# Mutating a nanobody against sigma-54 modulation protein

The target is sigma-54 modulation protein from Alphaproteobacteria.

Target sequence: MKMTDLRVRVTGRNLDVGETMRTKITEDLNRGIARYSSSRDGDAVVTLSKERHLYIVEILLHLDSKVSLEVKADAAEPHAAFAQALEKIEKRVRRTKRKLTDHHNSEKEKGLAAD

Starting nanobody, numbered sequentially rather than by an antibody scheme: QVQLVESGGGVVQAGGSLRLSCAASGSLSEILRMAWYRQAPGNVRRLVAAIFGIGNGTNYEDSVRGRFTISRDNAENTVSLQMNSLKPEDTAIYYCNVKTLSEGTNQHYDSWGQGTQVTVSS

Modelled complex:
């Protein structure tokens, strides 16, 4: 068990998420994101849903008052949708943290965050 | 489930201000995030501002940063958007959006208001 305090909750929207899937998502998200959260108060909510034939994964991430982000991804398979969402949120966290420490504020294109 | 009542829209001159309000009611267990979206004619609905349930973290679209302020009143489950220095480009239908987590079922609900028109004249 990691010493980080990233609380991960896996939820559904009109969809039951099985325990195996919940555990896998929690492990992967902690592995990918927890190193960016030295704060004890990090929180993430991962939501799975299905629209027609696509699985949609949404991640709401709060690392601290300056890093609160959300991403969405979809794919034909739920694990693929999550993998894509995880990749997006990892990149957004890195960009956001870089911007907070970079005085030059070099033009880096922001994802969906509107800061 | 969750019902949303929006108010505060209207017509205002460029440079003016409006305050939008959205009251959430119904089966509220945990509010994960409250937000305002807007949709101009011929465009997709886009996020304007969001405020997270934990930590009150906020996120703003670049074009409104410094002019708009999102806030919430936890006692009344109300989210507001103070809109200052309004421009004709801000003309749109503004939608309240609330994401909640139901305690008993561990289900995520995504609720939308009916929208309120904001028109900024030159």

Every structure and binding effect here is predicted by computation, and none is measured.

## F52L, L101Y and H108V

Q: In the binder's CDR2, F52 rests against target L60, S68 and L69. In CDR3, L101 touches target T11, and H108 hydrogen-bonds to target R13 and T47. What do F52L, L101Y and H108V do together?

A: Computed binding goes up, and this variant becomes the current lead. L52 keeps only target S68, and Y101 still meets T11. V108 fits against target T11 and T47 and forms a backbone-to-backbone hydrogen bond with G12. Closer pairing with that strand may explain the gain, though no mutation is isolated.

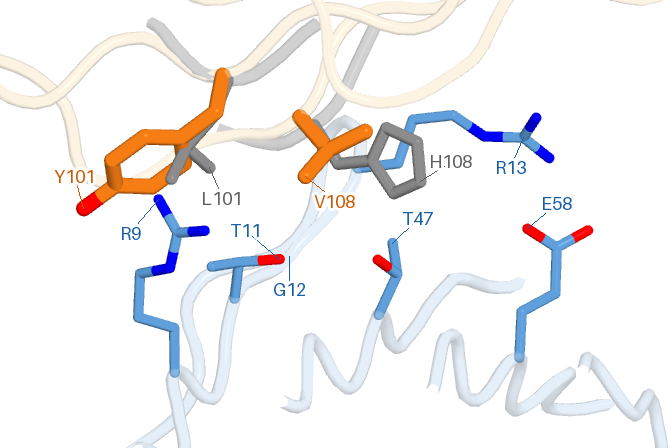
H108V and L101Y near target R9, T11, G12, R13 and T47, with old side chains gray, new ones orange and target residues blue. Dashes in these pictures mark polar contacts in a single prediction; a bond that most other predictions lack is treated as absent in the text.

## T105R and V108E

Q: CDR3 residue T105 has no lasting target contact, while V108 lies against target T11 and T47. How does a variant with T105R and V108E fare?

A: It scores far below the current lead and cannot be placed reliably on the target. A charge in valine's snug site is a plausible cause, but T105R may contribute.

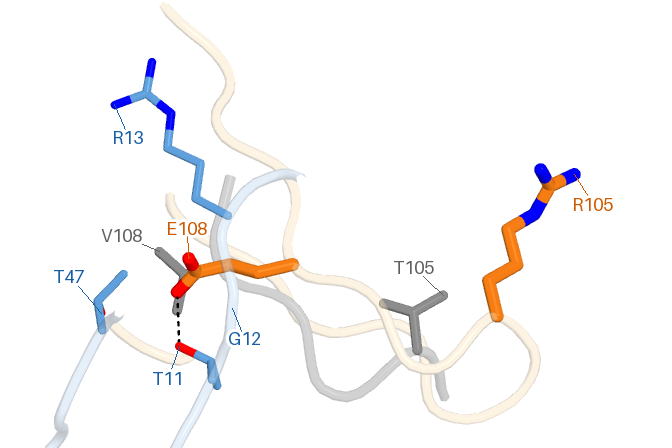
V108E and T105R, with target T11, G12, R13 and T47.

## L32F, R33N and D110Y

Q: In CDR1, L32 touches target V45 and R33 forms a salt bridge with target E70. In CDR3, D110 pairs with target R13. What follows from L32F, R33N and D110Y?

A: The modelled interaction gets much weaker, and no dependable binding arrangement emerges. Neutral replacements cannot preserve the salt bridges, and phenylalanine may crowd target V45. Any of these could be responsible.

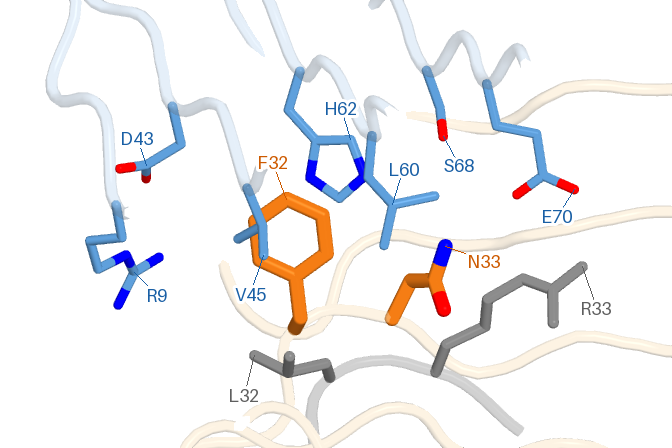
L32F and R33N amid target residues including V45, L60 and E70.

## I54D

Q: CDR2 residue I54 leans on target D43 and H62. Is I54D expected to help or hurt?

A: It is expected to hurt badly. D54 holds no stable contact with the target. The shorter, negative side chain probably gives up isoleucine's packing while being repelled by target D43.

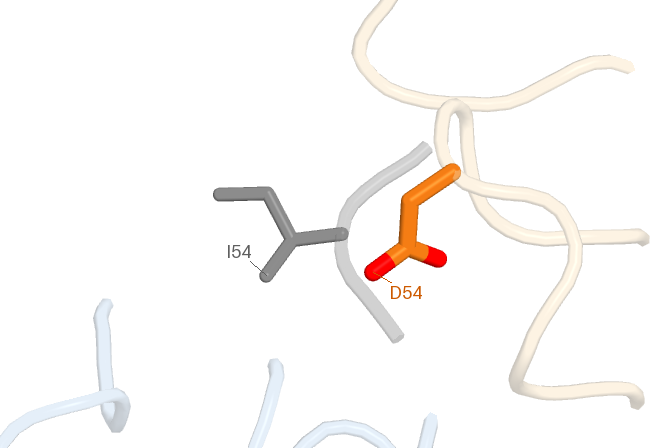
I54D, with the old binder laid onto the new pose and no target residue near enough to draw.

## I54R and S102D

Q: The current lead still has I54 beside target D43 and H62, and its CDR3 residue S102 lacks a regular partner. What happens with I54R and S102D?

A: The variant is a better predicted binder, and both mutations carry forward. R54 forms a salt bridge with target D43, lies against and hydrogen-bonds to H62, and makes a backbone hydrogen bond to S68. D102 stays unengaged, and binder Q107 loses its contacts with target G12, N14 and L15. A long, positive side chain seems to suit target D43, although S102D's share is unknown.

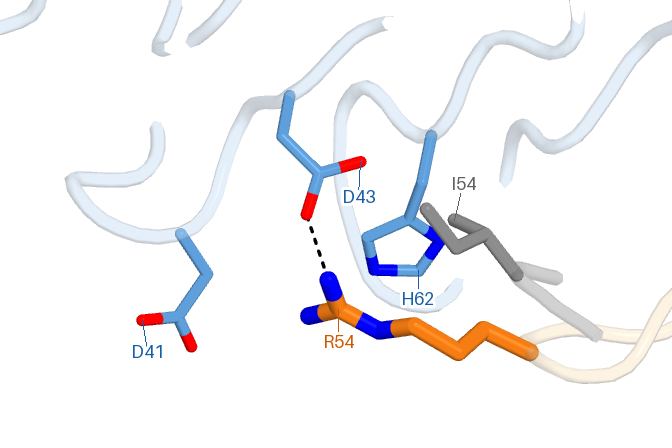
I54R with target D41, D43 and H62, the old binder laid onto the new pose.

## A50G, K99R and Y101K

Q: CDR2 residue A50 grazes target E70. In CDR3, K99 pairs with target E58 but sits near the positive R13, and Y101 covers target R9 and T11. What is the effect of A50G, K99R and Y101K?

A: Computed binding drops sharply, leaving the complex too uncertain to read contacts from. Lysine in place of tyrosine may repel target R9, and arginine retains the charge near R13, but the three effects cannot be separated.

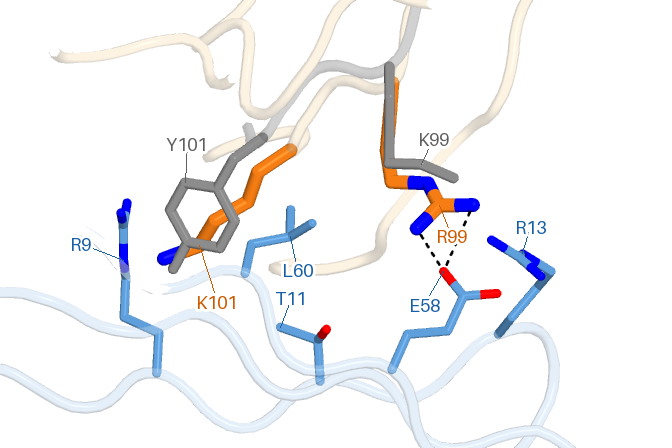
K99R and Y101K, with target R9, T11, R13, E58 and L60.

## L52Q, G55S and N59R

Q: Within CDR2, L52 now lies along target S68, L69 and E70. G55 skims target H62, S65 and S68, and N59 just reaches E70. How do L52Q, G55S and N59R compare?

A: Together they score well below the current lead. Q52 retains only target S68, to which S55 hydrogen-bonds. R59 meets target D115 but approaches the positive R92. Lost hydrophobic contact and added repulsion may outweigh the new bond.

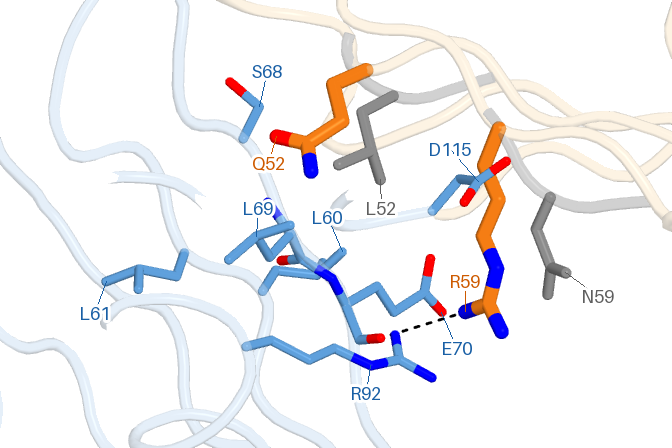
L52Q and N59R among target residues including S68, L69, E70, R92 and D115.

## R33Y, L52I and R54K

Q: Binder R33 pairs with target E70, L52 contacts target S68 through E70, and R54 engages target D43, H62 and S68. What do R33Y, L52I and R54K produce?

A: The result is a much poorer predicted binder that sits differently on the target. Y33 touches target L60 and hydrogen-bonds to E70, I52 keeps S68 and L69, and K54 has no persistent contact. Losing the arginine salt bridges is a likely cause. Positive charge alone may not suffice at position 54, though the other mutations cloud that inference.

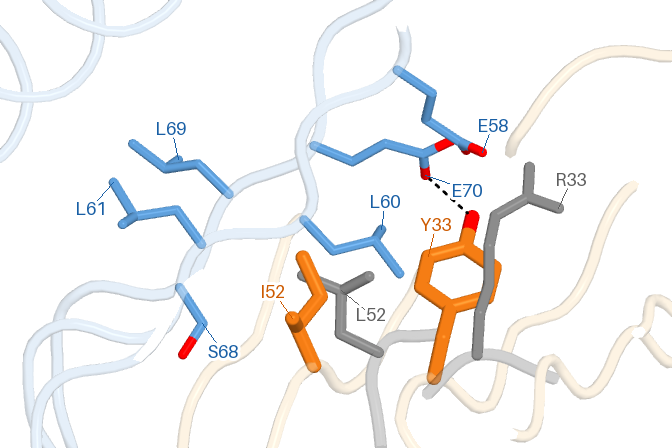
L52I and R33Y near target L60, S68, L69 and E70.

## N59Y

Q: CDR2 residue N59 makes only glancing contact with target E70. What does N59Y do?

A: Computed binding goes down. Y59 finds no consistent partner, so the ring seems to add bulk without useful packing. The contacts offer little further explanation.

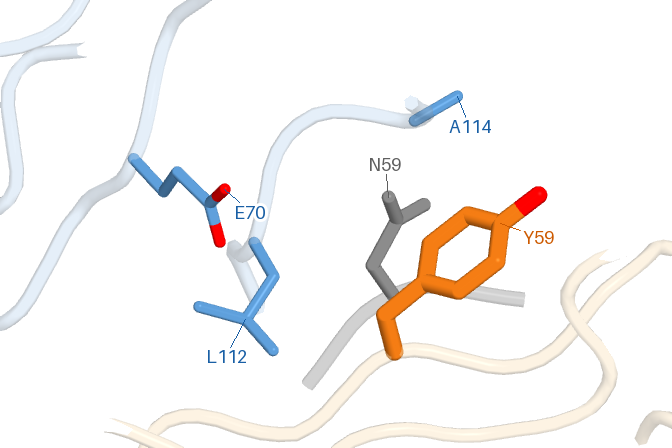
N59Y, with target E70, L112 and A114.

## L32G and G57D

Q: CDR1 residue L32 nestles against target V45 and L60, and CDR2 residue G57 brushes target S68. Where do L32G and G57D leave the design?

A: They are expected to hurt greatly, and the nanobody's placement becomes uncertain. Glycine has no side chain to cover the hydrophobic patch, which could explain the loss. Aspartate at position 57 might also disturb the loop.

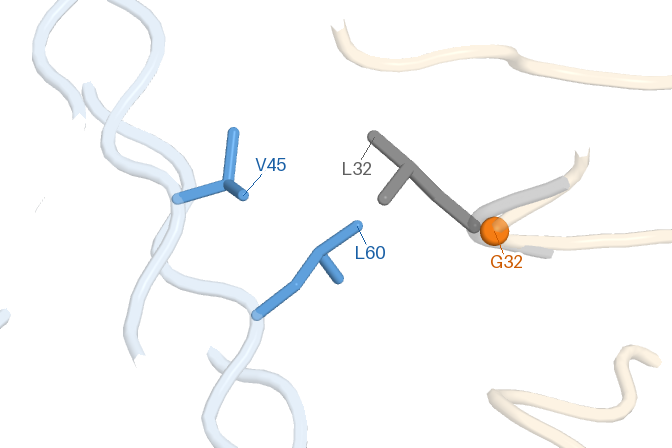
L32G with target V45 and L60, the variant laid onto the earlier design's pose.

## G55L, N106G and D110E

Q: In CDR2, G55 lightly contacts target H62, S65 and S68. In CDR3, N106 grazes target V10, T11 and R22, and D110 pairs with target R13. What comes of G55L, N106G and D110E?

A: The modelled interaction becomes far weaker, and the binder shifts. L55 meets target H62 and D64, and the G106 backbone hydrogen-bonds to T11, but E110 loses R13. Binder L52 and R54 also stop packing against target L69 and H62, respectively. Leucine may displace its neighbors, while glutamate may be too long for the salt bridge.

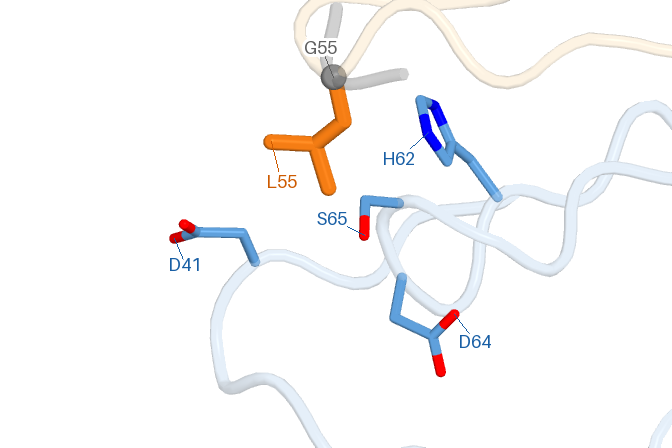
G55L with target D41, H62, D64 and S65, the old binder laid onto the new pose.

## E30I and N106D

Q: CDR1 residue E30 forms a salt bridge with target R9 while lying near the negative D43. Binder N106 sits at the edge of target V10, T11 and R22. How do E30I and N106D perform?

A: This variant scores far below the current lead. D106 gains a salt bridge with target R22, but I30 hardly reaches R9. The pairing with R9 may matter more than the new one, or aspartate may carry its own cost.

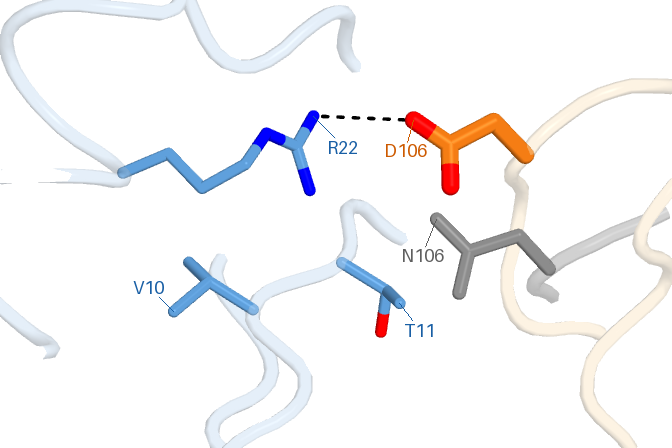
N106D, with target V10, T11 and R22.

## A50G and N106L

Q: Binder A50 has marginal contact with target E70, as N106 does with target V10, T11 and R22. What changes with A50G and N106L?

A: The variant is a poorer predicted binder. G50 has no regular contact, and L106 only skims target T11. Reduced loop support or the loss of a polar side chain might matter, but such faint contacts do not settle the cause.

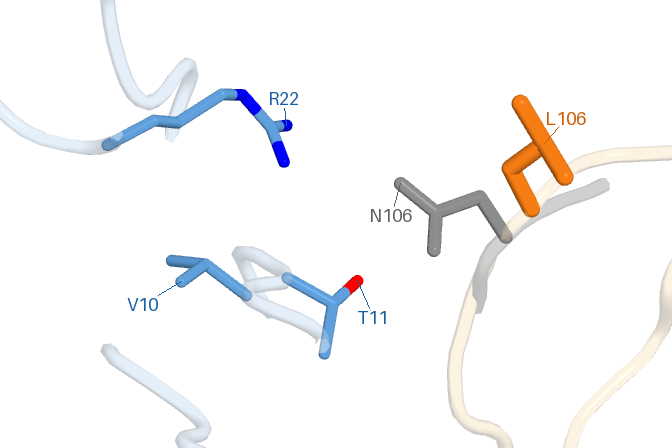
N106L, with target V10, T11 and R22.

## K99M

Q: CDR3 residue K99 makes a salt bridge with target E58, close to the like-charged R13. Is K99M expected to help or hurt?

A: It is expected to help, and it joins the current lead. M99 settles against target L60, as does binder L52. Binder Q107 regains target G12 and a hydrogen bond to the N14 backbone. Hydrophobic contact and relief from repulsion probably outweigh the lost salt bridge.

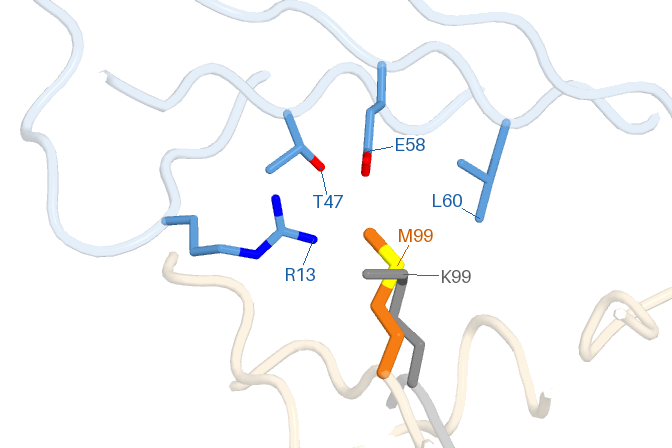
K99M, with target R13, T47, E58 and L60.

## T100I

Q: CDR3 residue T100 has no sustained contact with the target. What is the effect of T100I?

A: Computed binding is about unchanged, and the mutation is not kept. I100 is similarly unengaged, which likely explains the tolerance, although neighboring M99 picks up target T47.

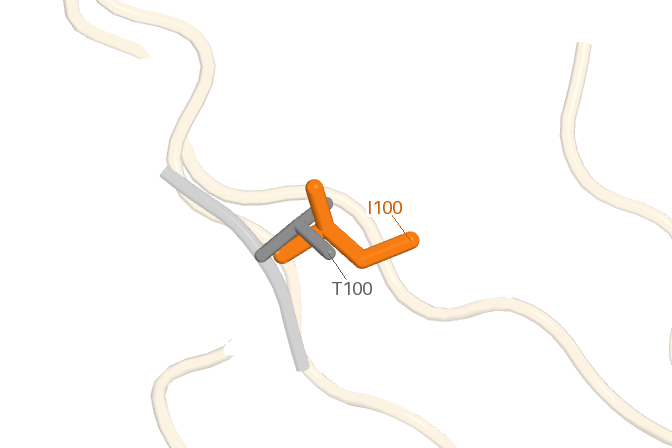
T100I, with no target residue near enough to draw.

## D110G

Q: CDR3 residue D110 forms a salt bridge with target R13. How does D110G fare?

A: The modelled interaction gets much weaker. G110 retains only a trace of contact with target R13. As the sole mutation, it suggests that this salt bridge is important, though glycine may also loosen the loop.

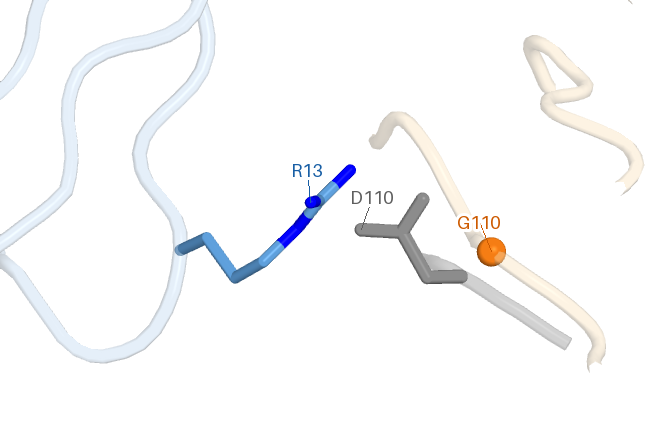
D110G, with target R13.

## The resulting design

The best design carries F52L, I54R, K99M, L101Y, S102D and H108V. Its computed binding is far above the starting nanobody's, and its interface is predicted with confidence.

Final sequence: QVQLVESGGGVVQAGGSLRLSCAASGSLSEILRMAWYRQAPGNVRRLVAAILGRGNGTNYEDSVRGRFTISRDNAENTVSLQMNSLKPEDTAIYYCNVMTYDEGTNQVYDSWGQGTQVTVSS

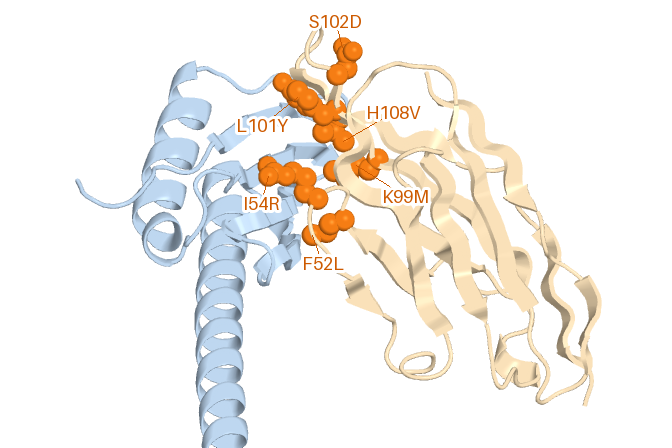
The whole final complex, with the target pale blue, the binder pale orange and side chains that differ from the start as orange spheres.

## What this target wants from a binder

The predictions favor a hydrophobic center, with binder L32 on target V45 and binder L52 and M99 around target L60. Along the target strand from R9 to G12, they favor an aromatic Y101 and a compact V108, though these arrive together with F52L. Binder N106, Q107 and V108 add hydrogen bonds to the target backbone.

Around that center, they favor well-placed opposite charges: binder E30 with target R9, R33 with target E70, R54 with target D43, and D110 with target R13. Single mutations give the clearest support for keeping aspartate at binder position 110, choosing methionine over lysine at 99, and avoiding aspartate at 54 and tyrosine at 59.

Less certainly, combined variants argue against charge at binder positions 101 and 108, glycine or phenylalanine at 32, glutamine at 52 and bulk at 55. Even swaps that preserve charge may lose a modelled salt bridge, so side-chain length and shape appear to matter too.